The surface this binder covered in the model was formed by two helices and a neighboring loop, with greasy patches set among polar side chains. It belonged to a DUF6973 domain-containing protein from an unclassified Fibrobacter. All the structures and binding effects described here came from computation, and none was measured in an experiment.

Target sequence: MGKFDSCDAVARIVFSHSYSCTSKAINFAEAIKNESPAQDDRGSWAGALRHVMWQADITSKHSAYIARKIGECHEVNYSPDTSKRFFSNLDDADSTADLLNNEIGRKNGLNRWYLTSKEQMLRALWEARTNGLFKVRQTPWGQYEVFREKMDDNTYRKHFDNVKRKLW

Starting binder, 75 residues: SIEELEEAIKDLENYVKQLEKPKKDYKKWVEKNKNSPKFDPEDAKQKIKNVESMIEDDRKVIKKLKEQLEKEKAQ

The minibinder laid two helices of its own across the site, reaching from target Val10 and Ile13, past His17 and His62, to Trp113 in the loop. Each mutant was made from, and compared with, the best design so far, called the parent.

The first mutant changed Val51 to Ile and Asp57 to Ser in the binder's second helix. Val51 had rested on target Trp113, and Asp57 had hydrogen-bonded to target His17. Predicted stability was about unchanged, so the parent stayed. Ile51 still met Trp113, while Ser57 made no lasting contact and binder Tyr26 lost touch with Trp113. The bond from Asp57 looked dispensable.

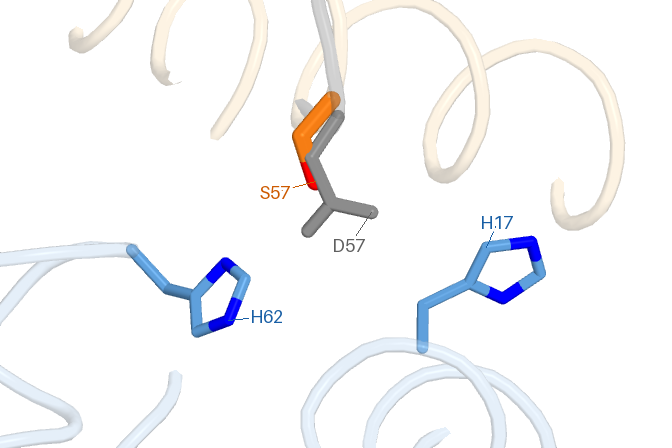
Asp57 to Ser near target His17 and His62, with the old side chain gray, the new one orange and target residues blue. In every panel, a dashed line is a polar contact in that particular model; the text counts only contacts that most of the models share.

Next came Leu5 to Phe, Tyr26 to Lys, Asp58 to His and Val61 to Leu. The old residues had touched target Val10, Trp113, His62 and His17, respectively, Asp58 through a hydrogen bond. This mutant was less likely to bind, by the model, and could not be placed reliably. With changes spread across the interface, no single one could be blamed.

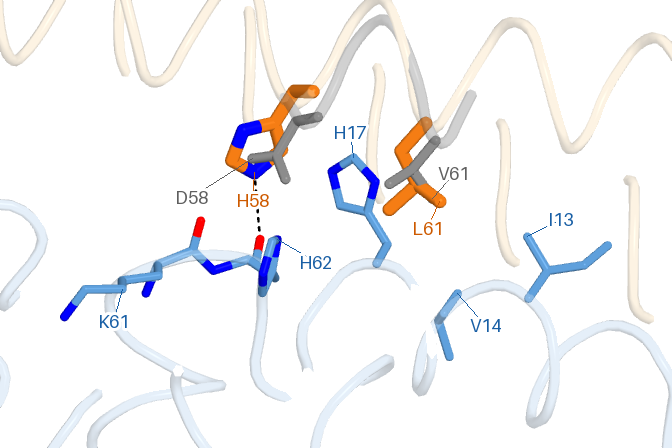
Val61 to Leu and Asp58 to His, with target Ile13, His17 and His62.

Glu4 to Tyr, Glu7 to Phe, Asp11 to Ser and Lys47 to Ala were tried together. Glu4 had bonded to target Ser6 and formed a salt bridge with Lys69. Glu7 and Asp11 had hydrogen-bonded to target Tyr65 and Ser63, and Lys47 had grazed target Tyr114. The set was predicted to destabilize the complex severely, leaving its arrangement uncertain. Stripping a row of acidic groups from the first helix may have cost too much polar pairing.

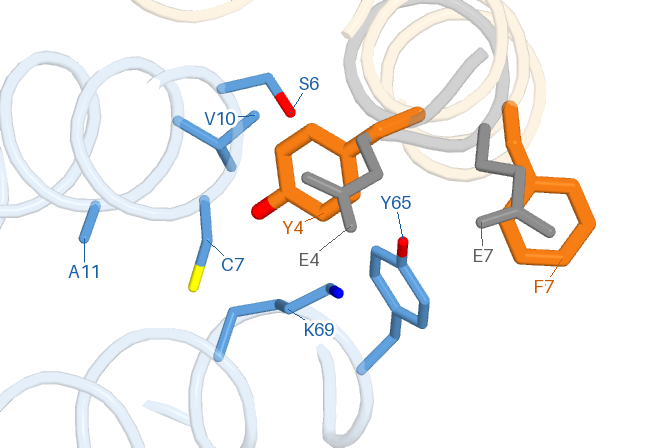
Glu4 to Tyr and Glu7 to Phe, overlaid on the parent's pose near target Ser6, Tyr65 and Lys69.

Another mutant paired Leu19 to Lys with Asp57 to Tyr. Leu19 had leaned on target Trp113, and Asp57 had bonded to target His17. The model rated it less likely to bind and found no dependable placement. A charge in place of a greasy contact could have been responsible, as could the bulky tyrosine.

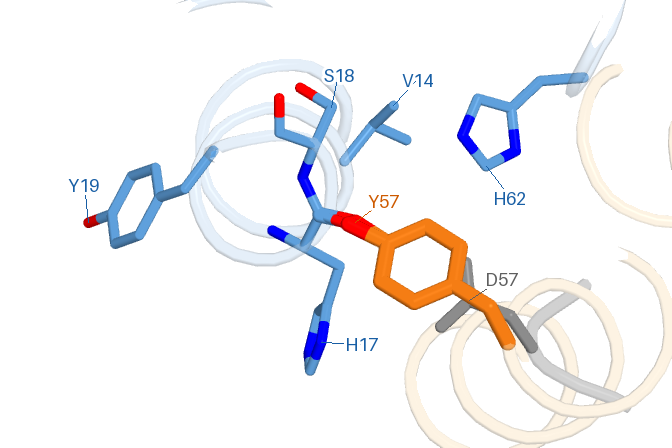
Asp57 to Tyr beside target His17, Ser18 and Tyr19.

Glu4 to Thr, on its own, replaced the binder's link to target Ser6 and Lys69. The computed likelihood of binding hardly moved, and the parent was retained. Thr4 settled against target Val10 instead, so the salt bridge was apparently optional, or the new contact made up for it.

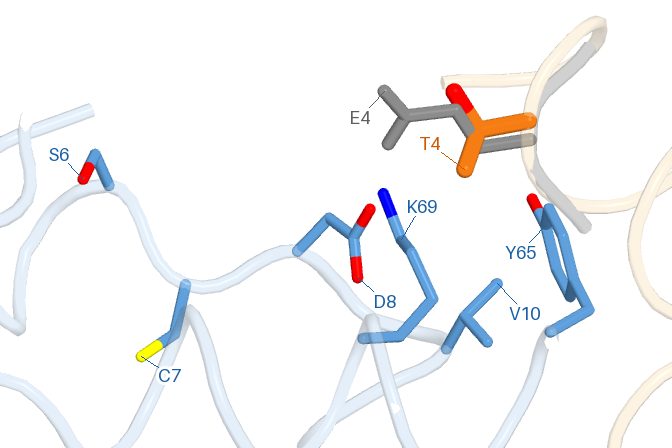
Glu4 to Thr, with target Ser6, Val10 and Lys69.

Val61 to Ile added one carbon to a side chain that lay against target His17. It was predicted to stabilize the complex, and this mutant became the parent. Ile61 kept the same partner, while binder Glu7 now packed against target Tyr65 and binder Tyr26 slipped off Trp113. Isoleucine branches like valine but reaches further, so it probably filled the space beside the histidine more snugly.

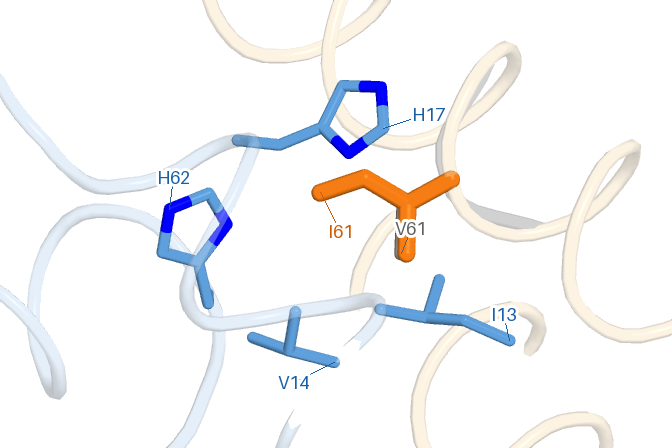
Val61 to Ile among target Ile13, Val14, His17 and His62.

Glu4 to Met was then combined with Met54 to Leu. In this parent, Glu4 paired with target Lys69 but also sat near the like-charged Asp8, and Met54 spanned target Lys61 and Trp113. The pair left modelled stability much as it was and was not kept. Met4 only brushed target Val10 and Tyr65, and Leu54 retained Lys61 alone. Relief from repulsion may have offset the lost contacts.

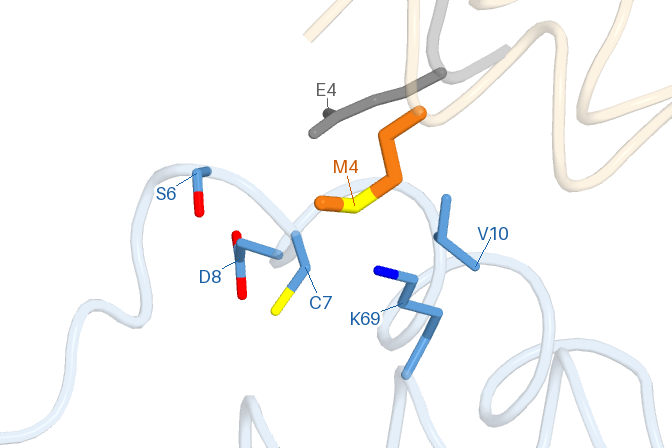
Glu4 to Met near target Asp8, Val10 and Lys69.

The next mutant carried Tyr15 to Phe and Asn50 to Gln. Tyr15 had lain over target His62 and Ser63 and hydrogen-bonded to the backbone of Ser60, whereas Asn50 had no regular partner. It was more likely to bind, by the model, and both replacements entered the parent. Phe15 gave up the hydrogen bond but added packing against target Lys61. Gln50 bonded to the target backbone at Trp113 and Leu115, and binder Tyr26 and Lys47 came against Trp113 and Tyr114. Glutamine's extra length plausibly brought its amide within reach of the loop, though either replacement could have supplied the gain.

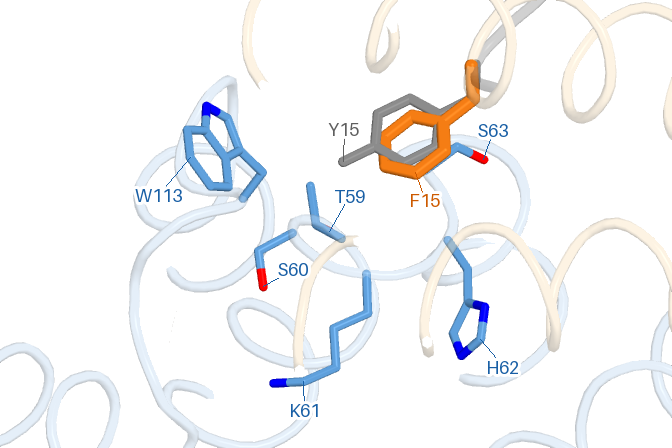
Tyr15 to Phe, with target Ser60, Lys61, His62 and Ser63.

Glu4 to Tyr, Ala8 to Gly, Asp11 to Asn and Leu65 to Arg followed. Glu4 had paired with target Lys69 and Asp11 with Ser63, while Ala8 had touched target Val10, and Leu65 both Val10 and Ile13. A large destabilization was predicted, with no trustworthy structure for the complex. Glycine tends to loosen helices and arginine suits greasy patches poorly, but the contributions could not be separated.

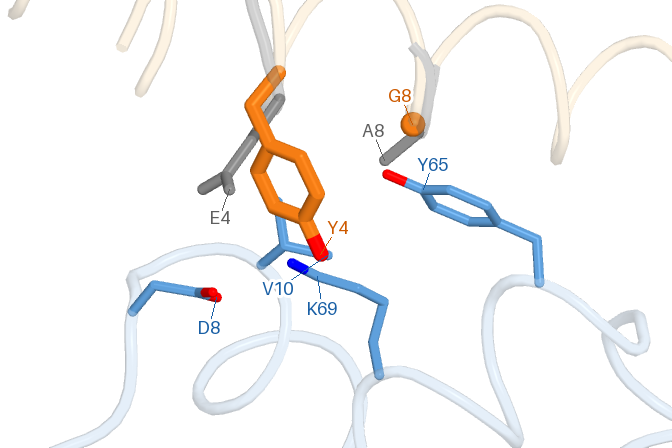
Glu4 to Tyr and Ala8 to Gly, overlaid on the parent's pose near target Val10, Tyr65 and Lys69.

Another set comprised Glu7 to His, Gln50 to Ser, Met54 to Arg and Lys64 to Arg. Glu7 had rested on target Tyr65, Gln50 had bonded to the loop backbone, Met54 had covered target Lys61 and Trp113, and Lys64 had lain along target His17. The model judged binding less likely. His7 and Arg54 kept their predecessors' partners, with Arg54 adding a bond to the Trp113 backbone. Arg64 bonded to His17 and touched target Ile13, but Ser50 reached nothing consistently. Losing the glutamine's grip, or placing arginine beside the positive Lys61, may have outweighed the new bonds.

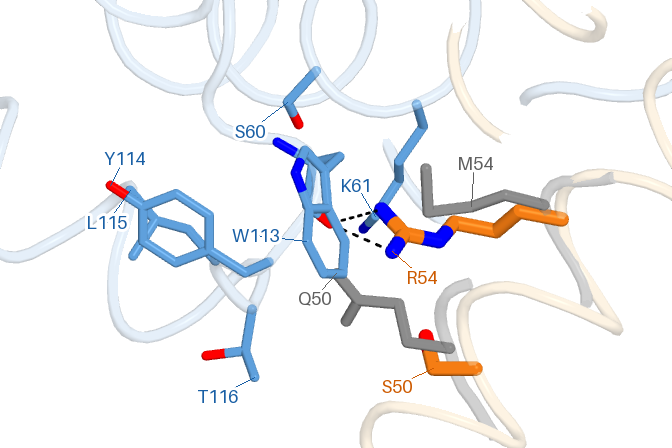
Met54 to Arg and Gln50 to Ser, with target Lys61, Trp113 and Leu115.

Glu4 to Val, Leu19 to Val, Asp58 to Leu and Ile61 to Phe altered the residues facing target Lys69, Trp113, His62 and His17, in that order. This mutant was far less likely to bind, by the model, and its position was unresolved. Leucine could not supply Asp58's hydrogen bond, and phenylalanine may have crowded His17, though neither was tested alone.

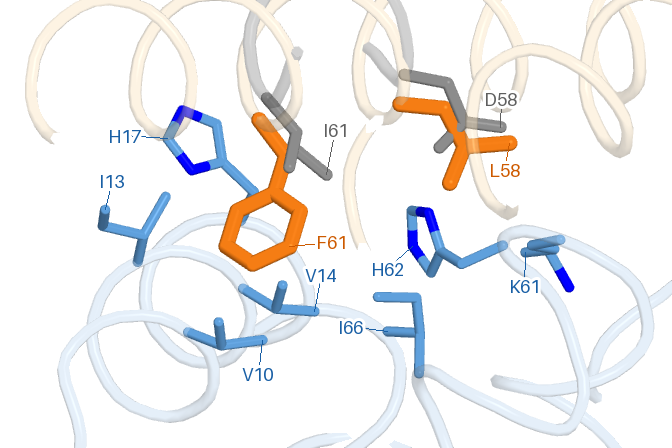
Ile61 to Phe and Asp58 to Leu, overlaid on the parent's pose beside target His17 and His62.

Phe15 to Leu and Tyr26 to Asn exchanged two aromatic rings for smaller groups. Phe15 had covered target Lys61, His62 and Ser63, and Tyr26 had met target Trp113. Together they were predicted to destabilize the complex sharply, and no clear binding mode emerged. The broad face of one or both rings was probably missed.

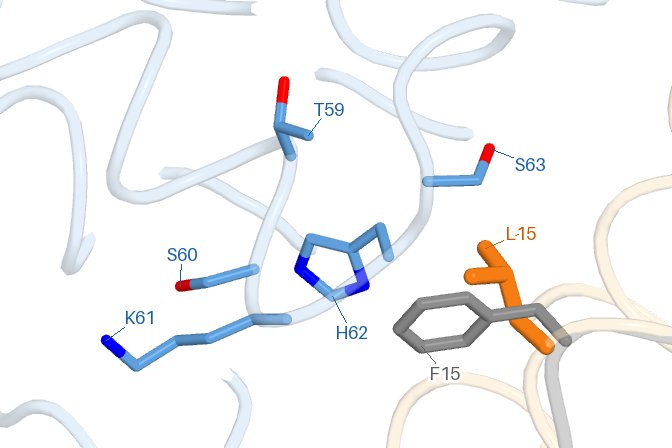
Phe15 to Leu, overlaid on the parent's pose at target Lys61, His62 and Ser63.

Leu65 to Arg was then made alone, at the residue covering target Val10 and Ile13. Computed binding became much less likely, and the model could not settle on a placement. Burying a charge against hydrocarbon side chains was the probable cost. This replacement could by itself have accounted for the earlier decline in the mutant that included it.

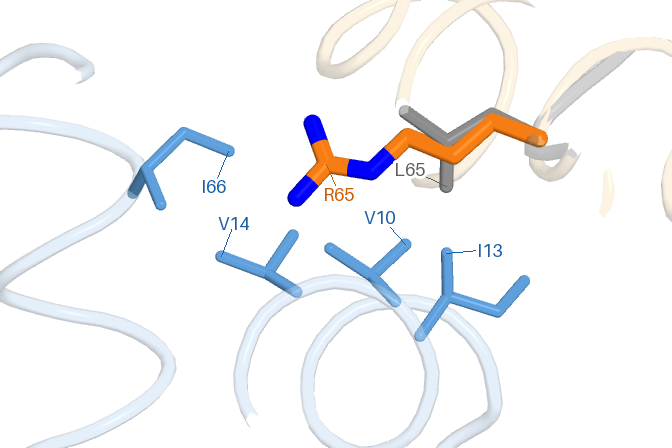
Leu65 to Arg, overlaid on the parent's pose near target Val10 and Ile13.

Phe15 to Tyr restored a starting residue, alongside Asp58 to His. Both old side chains had touched target His62, Asp58 with a hydrogen bond. The prediction was a strongly destabilized complex. Tyr15 lost the contact with target Lys61, and His58 still touched His62 but bonded to its backbone. Binder Leu12 shifted from His62 to target Ile66, and Glu4's salt bridge disappeared. Since earlier parents had tolerated Tyr15, suspicion fell mainly on His58, which may have displaced its neighbors.

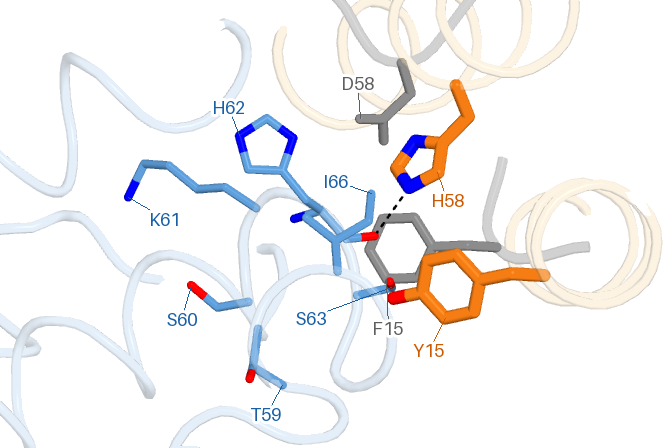
Phe15 to Tyr and Asp58 to His around target Lys61, His62 and Ser63.

Asp11 to Trp came with Tyr26 to Phe. Asp11 had bonded to target Ser63 and nestled against Tyr65, while Tyr26 had touched target Trp113. The mutant was much less likely to bind, by the model, and gave no reliable pose. Phenylalanine preserved the ring at position 26, so the large tryptophan in a small polar slot seemed the likelier cause.

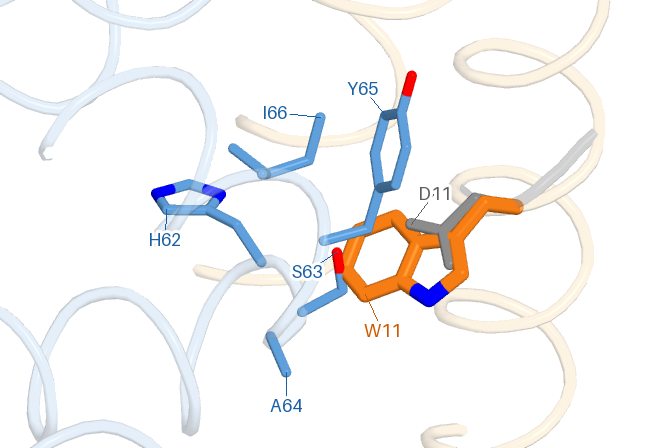
Asp11 to Trp, overlaid on the parent's pose near target Ser63 and Tyr65.

Glu4 to Arg and Gln50 to Tyr changed the partners of target Lys69 and the loop backbone. They were predicted to destabilize the complex greatly, and the binder's location was left in doubt. Arginine would have faced another positive charge, and a rigid tyrosine was unlikely to reproduce glutamine's bonds. Either could have mattered.

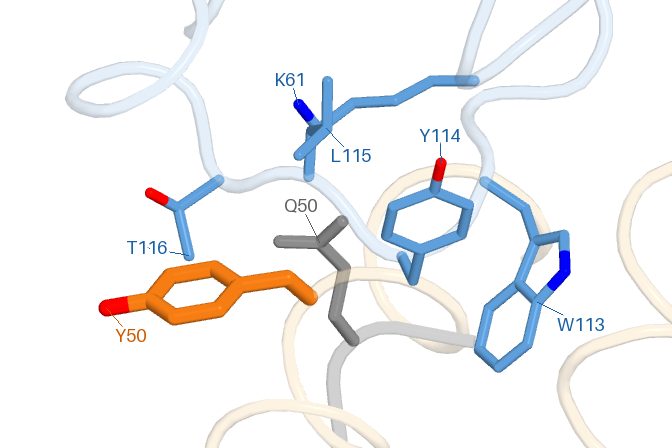
Gln50 to Tyr, overlaid on the parent's pose beside target Trp113, Tyr114 and Leu115.

Pro22 to Asp, Glu56 to Ala, Asp57 to Thr and Lys64 to Gln were introduced together. Pro22 had touched target Trp113 and Lys64 target His17, while neither acidic residue had a steady partner in this parent. The combination was predicted to stabilize the complex and was carried forward. Thr57 packed against His17 and Gln64 hydrogen-bonded to it. Asp22 stayed on Trp113, joined by binder Lys47, and Ala56 made no lasting contact. A closer fit around His17 was a plausible explanation, though no replacement was isolated.

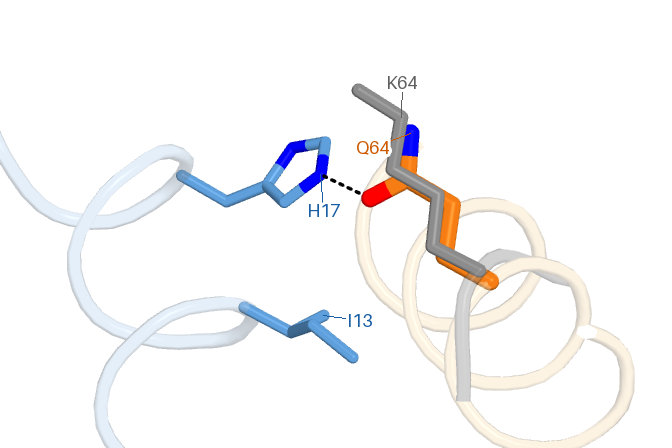
Lys64 to Gln, with target Ile13 and His17.

That mutant was the best overall, with a confidently modelled interface and a far higher predicted likelihood of binding than the starting design. It carried Phe15, Asp22, Gln50, Ala56, Thr57, Ile61 and Gln64.

Final binder: SIEELEEAIKDLENFVKQLEKDKKDYKKWVEKNKNSPKFDPEDAKQKIKQVESMIATDRKIIKQLKEQLEKEKAQ

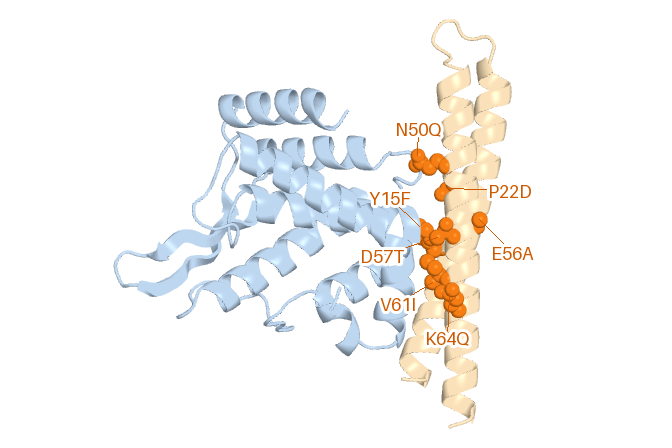
The final complex, with the target pale blue, the binder pale orange and side chains that differ from the start as orange spheres.

The predictions favored a binder that matched each patch of this target in size and polarity. The clearest evidence, from single replacements, supported isoleucine at binder position 61 against target His17, and leucine rather than arginine at 65 over target Val10 and Ile13. Evidence from combinations favored an aromatic ring at 15 across target Lys61 to Ser63, with Asp11 and Asp58 bonding to Ser63 and His62. It also supported Leu19 and Tyr26 against target Trp113, a glutamine at 50 reaching the loop backbone, and neutral polar residues at 57 and 64 beside His17.

Position 4 was more forgiving, accepting threonine or methionine. The predictions argued against putting charge on the Val10 and Ile13 patch and, less directly, against bulky rings at 11, 50 or 61, shrinking the aromatics at 15 and 26, or replacing Asp58.